# Side-chain substitutions in a nanobody directed at deoxycytidine kinase

The target is deoxycytidine kinase, an enzyme of nucleoside salvage: MATPPKRSCPSFSASSEGTRIKKISIEGNIAAGKSTFVNILKQLCEDWEVVPEPVARWCNVQSTQDEFEELTMSQKNGGNVLQMMYEKPERWSFTFQTYACLSRIRAQLASLNGKLKDAEKPVLFFERSVYSDRYIFASNLYESECMNETEWTIYQDWHDWMNNQFGQSLELDGIIYLQATPETCLHRIYLRGRNEEQGIPLEYLEKLHYKHESWLLHRTLKTNFDYLQEVPILTLDVNEDFKDKYESLVEKVKEFLSTL

The starting binder is a nanobody (VHH): EVQLVESGGGLVKPGGSLRLSCAASGFTLEYYPMAWFRQAPGKEREFVSAIIHTGGTYYADSVKGRFTISRDNAKNSLYLQMNSLRAEDTAVYYCAAKTQPFGRYGREKHYGYWGQGTLVTVSS

A model of the two together, with the target as the first chain:
């Protein structure tokens, strides 16, 4: 029985004798173009996989079997964690951020045990990371008084503890930063039409941009994870339409991976 | 420097109309949810109306059907058309820009930029 031809995998110079999975986070402001970029990456090599942000899972707390129909009906009738967050952030920011980070960790761990186990040169791309969860988004919510001091302290304690239990297997080998201006991000929010995002002001995107620049461009943001200081970062300017820069961006990613 | 400057307040008889204006400078008004709040003497400031950057509008129950919020992006200005005015509409009216990306439009703590206010007096 004939199998379909596989897509060729890019080569890179790293010694890759084993099946060790390289873990690369893709970081960027809201609507910087991460989804478009990761879809491009998924199509280039069967040894590459993407763990998307678990937005749908954020709306469904379905880990127990008892009374699932009632919880599911409640979610269908008007609420998801993101919608609750947009209606009353001072009530739901801790819940939202904690569940988002937990869901991310579970999805990332599941992908490590997934179909890349037999890949010759496996790469797993994470759409954002536990570090952007804490140091970009949760930090901003605390600074915006959407979490009080106790909630922020508990979140950080929980985050430290969780990553001490699971995060060593999820440590990053590299980071790709999709750099876009806040104005470009605002325009792209309009284009993708997510209702929950339509009230986001430019100033918020500016604050998030500053945090990304501090962390990933200037490397002046301090974290509780010392190894991040040594993690290589590829910065890609994504202000222009991806269709015009597709091949250039892909070649930069291949070059970056070859150095890991 | 961000500035919001209200105008158009004044004295009007019950049942009358006024149109308030708010000129914005130092930022593009279209990129922010914008709102009107008001404060009657001796009372807390209360929400009146909001418009978001996509054009959606929100109104306090006390003004729904009588007041209309609008904006002119070319003039970088916000407006409040107030019809069928009542004595209880007497207040200082404030223009504000929402800087919190989350939360309800009726919470003044979610607004970071404020004008100086314009007085509306409804009296026979």
């Amino acid at each position: 029985m004939a199998t379909p031809p596989k897509r060729s995998c890019p080569s890179f110079s790293a010694s890759s004798e084993g099946t060790r999975i390289k873990k690369i986070s893709i970081e960027g402001n809201i609507a910087a173009g991460k989804s478009t970029f990761v879809n491009i990456l998924k199509q280039l090599c069967e040894d590459w996989e993407v763990v998307p942000e678990p937005v749908a899972r954020w709306c469904n707390v379905q880990s127990t079997q008892d009374e699932f129909e009632e919880l599911t009906m409640s979610q269908k009738n008007g609420g998801n964690v993101l919608q609750m967050m947009y209606e009353k952030p001072e009530r739901w920011s801790f819940t939202f951020q904690t569940y988002a980070c937990l869901s991310r960790i579970r999805a990332q761990l599941a992908s490590l045990n997934g179909k890349l186990k037999d890949a010759e040169k496996p790469v797993l791309f994470f759409e954002r990371s536990v570090y952007s969860d804490r140091y970009i988004f949760a930090s901003n919510l605390y600074e915006s008084e959407c979490m009080n001091e106790t909630e922020w302290t508990i979140y950080q304690d929980w985050h430290d503890w969780m990553n001490n239990q699971f995060g060593q297997s999820l440590e990053l080998d590299g980071i790709i930063y999709l750099q876009a201006t806040p104005e470009t991000c605002l325009h792209r929010i309009y284009l993708r039409g997510r209702n929950e995002e339509q009230g986001i002001p430019l100033e918020y995107l500016e604050k998030l941009h500053y945090k990304h620049e501090s962390w990933l461009l200037h490397r002046t943001l301090k974290t509780n994870f010392d190894y991040l200081q040594e993690v290589p970062i590829l910065t890609l300017d994504v202000n222009e339409d991806f269709k015009d820069k597709y091949e250039s961006l892909v070649e930069k990613v291949k070059e970056f991976l070859s150095t890991l | 420097e961000v500035q919001l400057v209200e105008s158009g307040g004044g004295l009007v008889k019950p049942g009358g109309s006024l149109r308030l204006s708010c000129a914005a400078s130092g930022f593009t008004l279209e990129y922010y949810p914008m709102a009107w709040f008001r404060q009657a003497p001796g009372k807390e400031r209360e929400f009146v109306s909001a418009i978001i950057h996509t054009g959606g509008t929100y109104y306090a129950d006390s003004v729904k059907g009588r007041f209309t919020i609008s904006r002119d992006n070319a003039k970088n200005s916000l407006y409040l058309q107030m019809n069928s005015l009542r004595a209880e509409d007497t207040a200082v009216y404030y223009c504000a820009a929402k800087t919190q990306p989350f939360g309800r439009y009726g919470r003044e703590k979610h607004y970071g930029y404020w004008g100086q206010g314009t007085l509306v007096t409804v009296s026979s």

The site on the kinase is mostly helical. One side includes Met85, Tyr86, Pro89 and the acidic Glu87 and Glu90. The other includes Leu186, Tyr190 and the stretch from Glu196 to Tyr204, within which Gly199, Ile200 and Pro201 form a short loop. The nanobody meets this second side with its CDR1 and CDR2 loops, while CDR3 reaches both.

Residues are numbered sequentially along each chain, not by an antibody scheme. Each design is compared with the best so far, called the working design. All structures and binding outcomes here are in silico predictions, not measurements.

(1) Leucine in place of Gly103 adds a side chain to a CDR3 residue that forms a backbone-to-backbone hydrogen bond with the target's Tyr86. The substitution is computed to be neutral and is not carried forward. The leucine lies against the target's Tyr86 and Glu196, but the hydrogen bond disappears, as does the contact between the binder's His53 and the target's Tyr190. The gains and losses may roughly cancel.

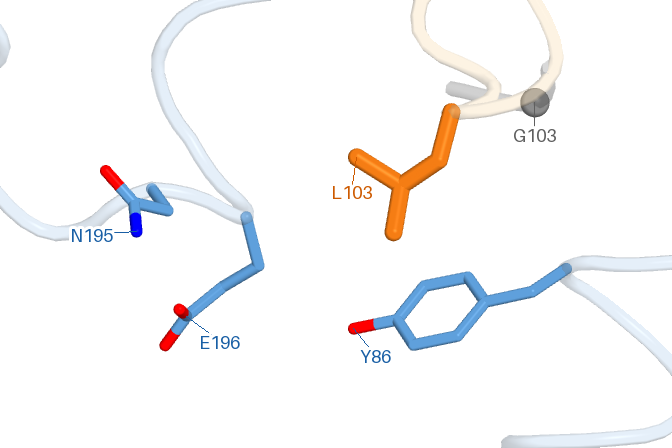
Leucine (orange) in place of Gly103 (gray), with target residues Tyr86, Asn195 and Glu196 (blue) and the earlier binder laid onto the new pose. Each close-up shows one of several predicted models, with close polar atoms joined by dashes; a bond that most other predictions lack is treated as absent in the text.

(2) Isoleucine in place of His53 alters CDR2, where the histidine rests against the target's Tyr190 and Gly199 and hydrogen-bonds to the backbone of Gln198. This is computed to be unfavorable, and the binder can no longer be placed reliably. Isoleucine has neither a flat ring nor a polar side chain, and either lack could matter.

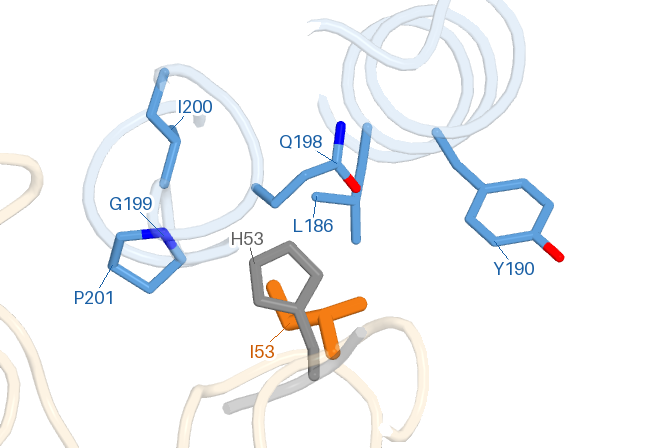
Isoleucine in place of His53, near target residues including Tyr190, Gln198 and Gly199.

(3) Serine in place of Lys98 shortens a CDR3 side chain that only grazes the target's Pro201. The design is computed to be unfavorable, with an uncertain binding geometry. So slight a contact does not explain the result, although the lysine may help to shape CDR3 or complement the acidic site.

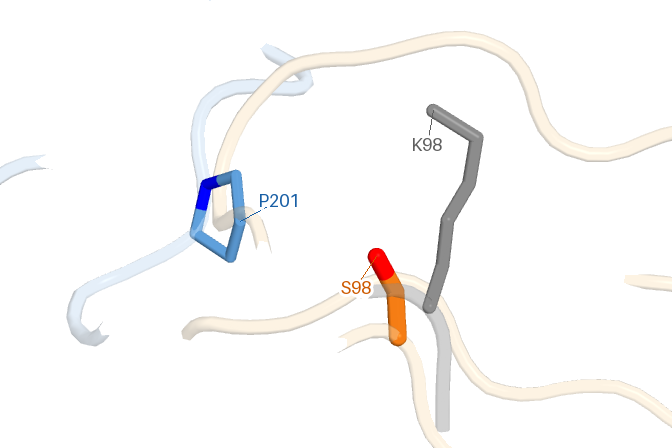
Serine in place of Lys98, laid onto the earlier design's pose beside the target's Pro201.

(4) This design combines tryptophan in place of Pro101, leucine in place of Phe102 and leucine in place of Tyr105, all in CDR3. On the target, the proline contacts Tyr204, the phenylalanine covers Met85 and Pro89, and the tyrosine brushes Gly199. Together the substitutions are computed to be unfavorable, and no dependable complex emerges. Reshaping neighboring hydrophobic residues may spoil the fit of the loop, but no single substitution can be blamed.

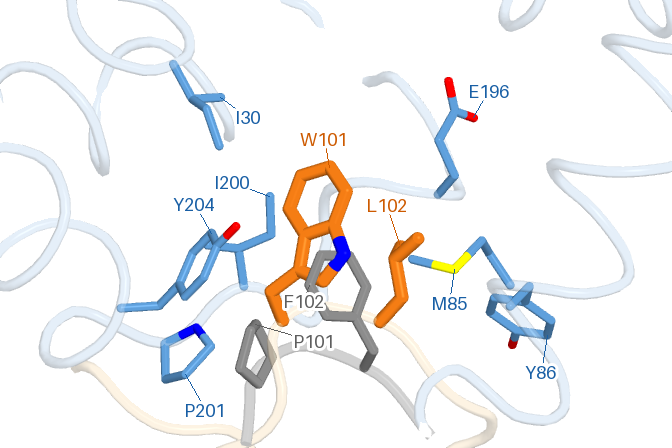
Tryptophan in place of Pro101 and leucine in place of Phe102, with target residues including Met85, Tyr86, Ile200 and Tyr204.

(5) Phenylalanine in place of Tyr32 removes the hydroxyl from a CDR1 ring that sits against the target's Pro201 and Glu203. The change is computed to be unfavorable and leaves the pose in doubt. The hydroxyl may suit the polar surroundings of that glutamate, though the starting model shows no hydrogen bond to support this reading.

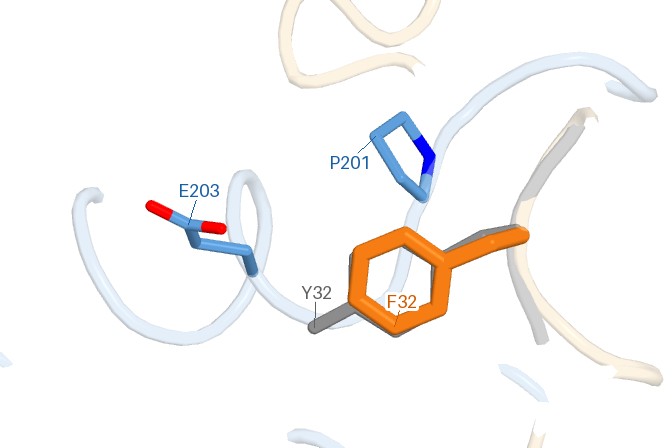
Phenylalanine in place of Tyr32, laid onto the earlier design's pose with the target's Pro201 and Glu203.

(6) Isoleucine in place of Pro101 comes with asparagine in place of Arg104 and arginine in place of Tyr113. The original CDR3 residues contact the target's Tyr204, Glu87 and Glu203, respectively, the last with a hydrogen bond as well. This combination is computed to be unfavorable, and its contacts cannot be assigned with confidence. Loss of the proline's rigidity or the tyrosine's hydrogen bond could contribute, but the effects are not separable.

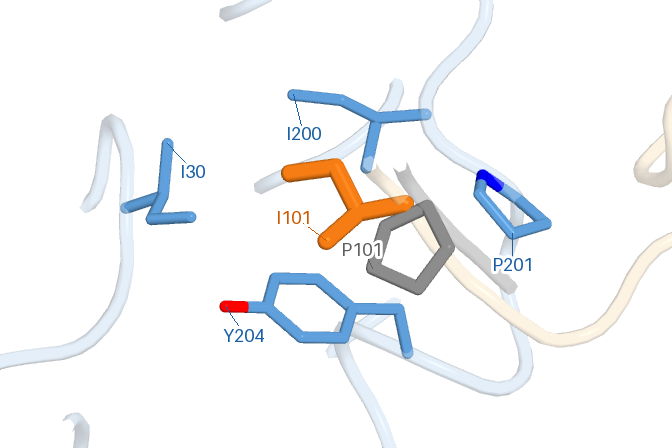
Isoleucine in place of Pro101, with the target's Ile30, Ile200, Pro201 and Tyr204.

(7) CDR1 receives leucine in place of Tyr31 and tryptophan in place of Pro33, while CDR3 receives tryptophan in place of Phe102. The tyrosine lies on the target's Leu186 and Leu202, sharing a backbone hydrogen bond with the latter. The proline meets the target's Gly199 and Pro201, and the phenylalanine its Met85 and Pro89. The result is computed to be unfavorable, without a well-defined pose. The tryptophans may be too bulky for these contacts, or the missing tyrosine ring may be responsible.

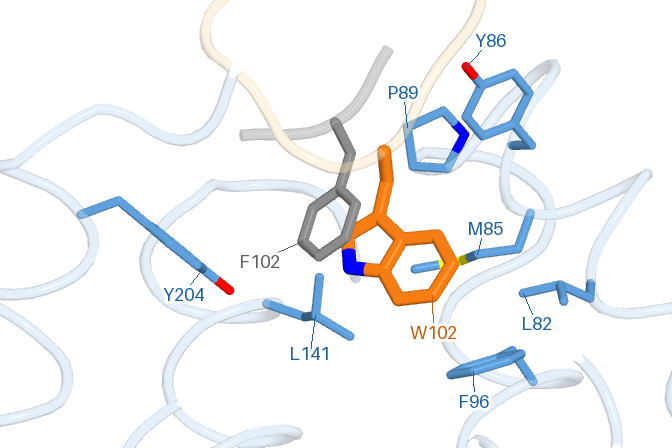
Tryptophan in place of Phe102, among target residues including Met85, Pro89, Phe96 and Leu141.

(8) Leucine in place of Pro101 is the sole substitution here, at the CDR3 contact with the target's Tyr204. It is computed to be unfavorable and yields no trustworthy structure. Since leucine is also hydrophobic, the proline probably contributes through its compact shape or its restraint of the backbone. That would also fit the designs with tryptophan or isoleucine at this position.

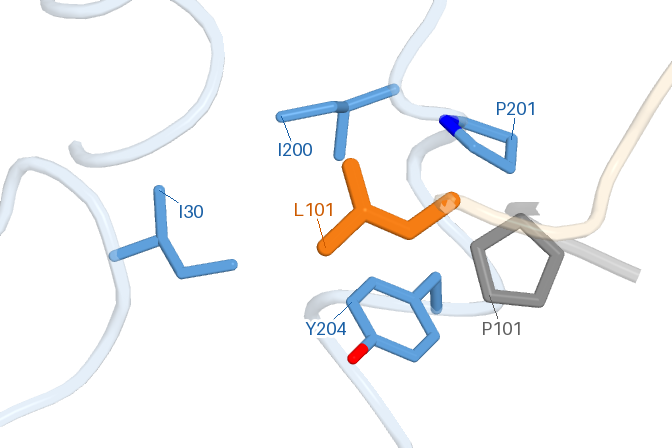
Leucine in place of Pro101, with the target's Ile30, Ile200, Pro201 and Tyr204.

(9) This design has arginine in place of Tyr32, tyrosine in place of Phe102 and glutamate in place of Arg104. On the target, the first of the old residues touches Pro201 and Glu203, the second Met85 and Pro89, and the third Glu87. The set is computed to be unfavorable, and the binder's placement is unresolved. Plausible causes include the lost CDR1 ring, a hydroxyl brought to a nonpolar patch and repulsion between glutamates, none of them tested alone.

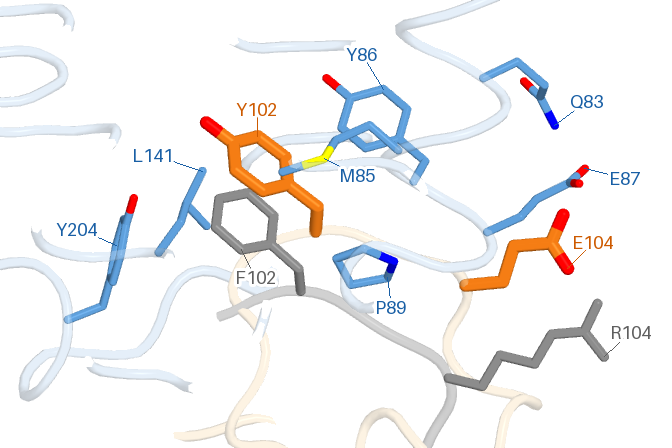
Tyrosine in place of Phe102 and glutamate in place of Arg104, with target residues including Met85, Glu87 and Pro89.

(10) Tyrosine in place of His53 is combined with proline in place of Arg104 and arginine in place of His110. In CDR2, His53 engages the target's Tyr190, Gln198 and Gly199. In CDR3, Arg104 leans on the target's Glu87, and His110 just reaches its Glu90. The combination is computed to be favorable and becomes the working design. Tyr53 now lies against the target's Leu186 and Tyr190, Arg110 contacts the target's Pro89 and forms a salt bridge with Glu90, and Pro104 only skims the target's Tyr86 and Glu87. The binder's Thr54 and Tyr113 lose their packing against the target's Gln198 and Glu203, respectively. The larger ring and new charge pair may outweigh these losses, although the share of each substitution is unknown.

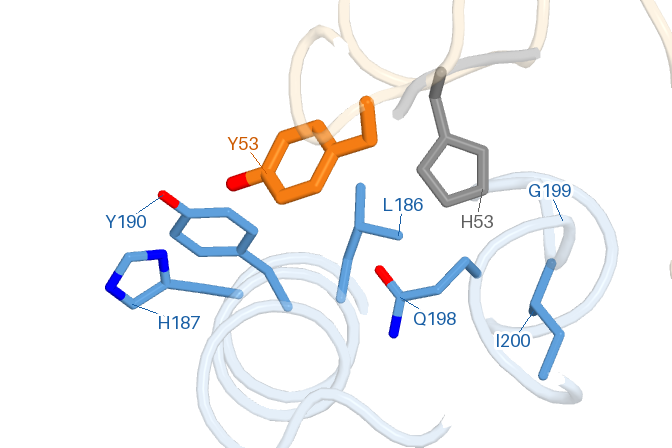
Tyrosine in place of His53, with target residues including Leu186, His187 and Tyr190.

(11) Isoleucine in place of Tyr53 changes the residue now resting on the target's Leu186 and Tyr190. The effect is computed to be strongly unfavorable, and no reliable pose remains. Isoleucine has fared worse than both histidine and tyrosine, which suggests that this surface prefers a flat aromatic ring to a branched aliphatic group.

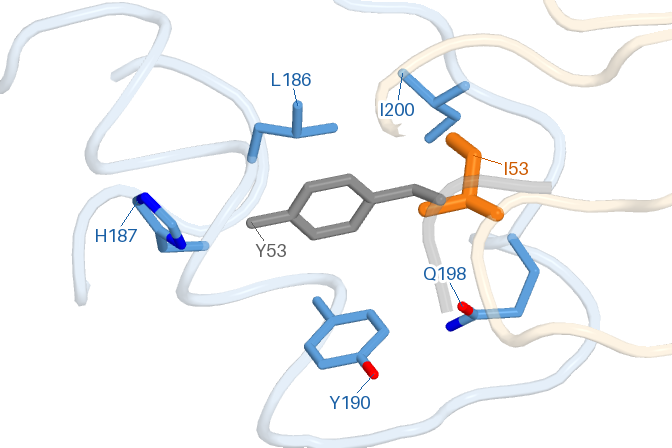
Isoleucine in place of Tyr53, with target residues including Leu186, His187 and Tyr190.

(12) Isoleucine in place of Tyr31 alters the CDR1 residue that covers the target's Leu186 and Leu202 and pairs with the backbone of Leu202. This design is computed to be strongly unfavorable, with an interface too uncertain to describe. The backbone bond does not itself require tyrosine, so the broad ring is the likelier need, consistent with the earlier design carrying leucine here.

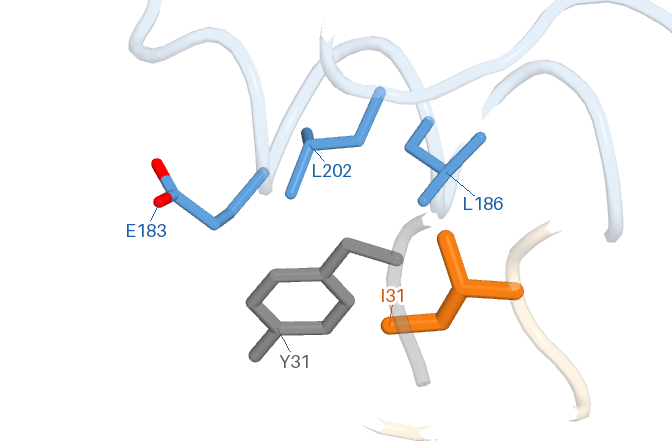
Isoleucine in place of Tyr31, with the target's Glu183, Leu186 and Leu202.

(13) Phenylalanine in place of Tyr105 removes the hydroxyl from a CDR3 ring that, in the working design, lies on the target's Gly199. The substitution is computed to be favorable and is carried forward. The ring keeps its contact, while the binder's Lys98 gains a hydrogen bond to the backbone of that glycine and its Thr99 meets the target's Glu203. Without the hydroxyl, CDR3 may settle more closely onto the kinase.

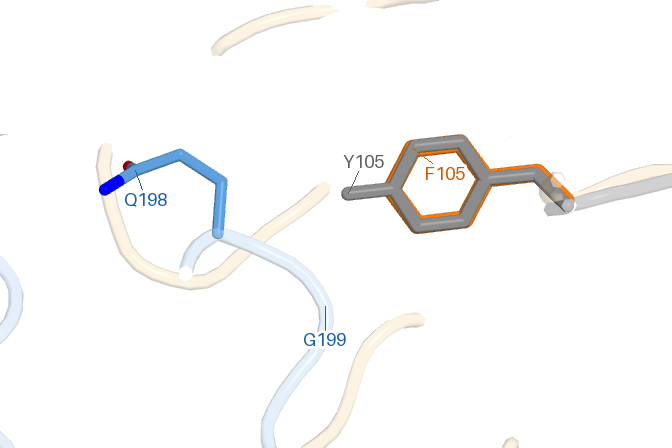
Phenylalanine in place of Tyr105, with the target's Gln198 and Gly199.

(14) Arginine in place of Ile52 introduces a charge where CDR2 touches the target's Gln198. The outcome is computed to be strongly unfavorable. The arginine still touches that glutamine, and the binder's Pro104 loses its contact with the target's Tyr86. These small changes hardly explain so large an effect, though a long, charged side chain may be hard to accommodate where a compact, nonpolar one sat.

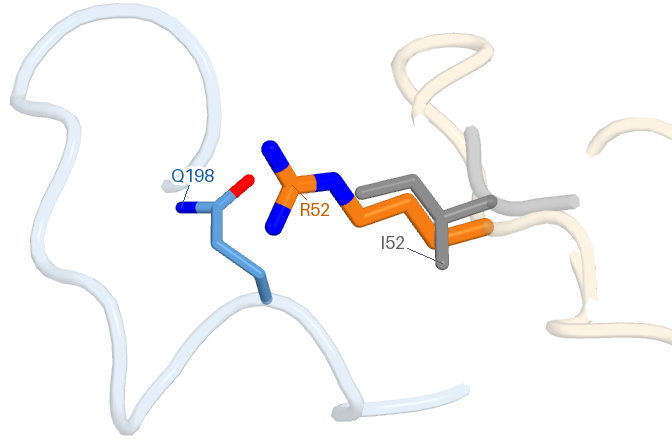
Arginine in place of Ile52, beside the target's Gln198.

(15) This design carries glycine in place of Thr54, alanine in place of Gly103 and arginine in place of Pro104. On the target, the threonine now contacts Tyr190, the glycine hydrogen-bonds to the backbone of Tyr86, and the proline rests on Tyr86 and Glu87. The three together are computed to be strongly unfavorable and give no credible pose. Because leucine is tolerated at binder position 103 in the starting design, added bulk there is a less convincing cause than the lost threonine contact or proline restraint, but the question remains open.

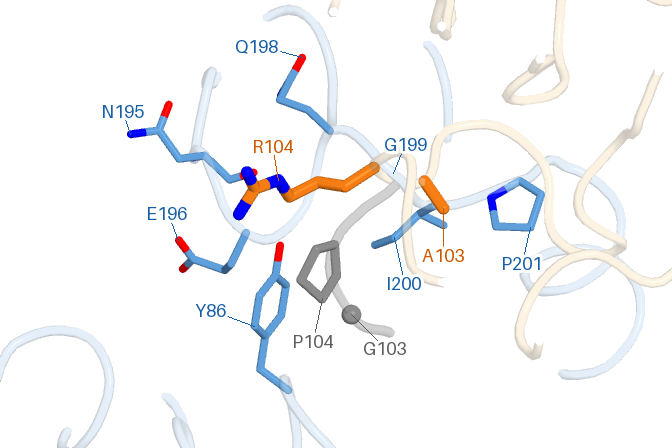
Arginine in place of Pro104 and alanine in place of Gly103, laid onto the earlier design's pose with target residues including Tyr86, Glu196 and Gly199.

(16) Aspartate in place of Arg107 reverses a charge in CDR3. The arginine, paired with the target's Glu90 at the start, now forms a salt bridge with its Glu87 and a hydrogen bond to that residue's backbone. The reversal is computed to be favorable and enters the working design. The aspartate makes only marginal contact with Glu87, and the binder's Pro104 no longer rests on the target's Tyr86. The contacts do not account for the gain, which shows that a modelled salt bridge need not mark the best residue for a position.

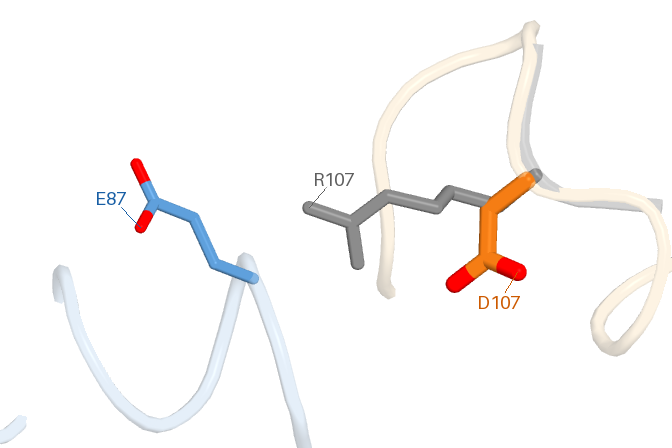
Aspartate in place of Arg107, beside the target's Glu87.

Design 16 is the best of the series. It is computed to be far more favorable than the start, and its interface is predicted with confidence. It differs from the starting nanobody by Tyr53, Pro104, Phe105, Asp107 and Arg110.

Its sequence is: EVQLVESGGGLVKPGGSLRLSCAASGFTLEYYPMAWFRQAPGKEREFVSAIIYTGGTYYADSVKGRFTISRDNAKNSLYLQMNSLRAEDTAVYYCAAKTQPFGPFGDEKRYGYWGQGTLVTVSS

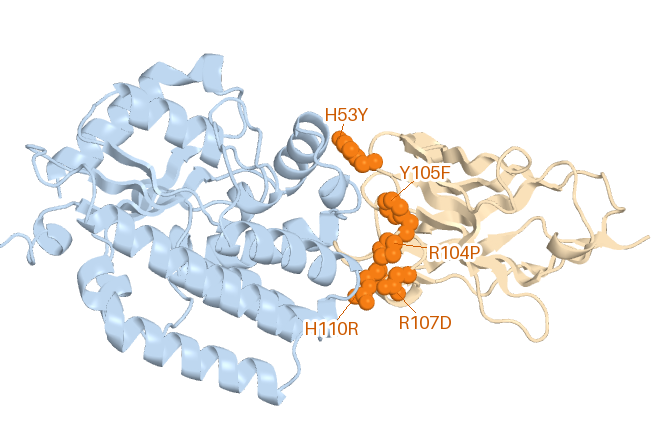
The whole final complex, with the target in pale blue, the binder in pale orange and the side chains that differ from the start as orange spheres.

The predictions favor a binder that presents rings to the target between Leu186 and Tyr204. In CDR1, this means Tyr31 on the target's Leu186 and Leu202, Tyr32 with its hydroxyl beside Pro201 and Glu203, and Pro33 against the short loop. In CDR2, it means an aromatic residue at position 53, with Thr54 joining it on the target's Tyr190. In CDR3, it means a compact Pro101 on the target's Ile200 and Tyr204, and phenylalanine rather than tyrosine at position 105, over Gly199. The binder's Thr99 and Tyr113 also engage the target's Glu203.

Across the site, the favored design sets Phe102 on the target's Met85 and Pro89, pairs the backbone of Gly103 with the target's Tyr86, and offers Arg110 to the target's Glu90, although no single substitution shows these to be essential. Positive charge is not uniformly preferred, since aspartate outranks arginine at binder position 107. On the binder, the predictions argue against isoleucine at 31 or 53, phenylalanine at 32, arginine at 52, serine at 98 and larger hydrophobic residues in place of Pro101.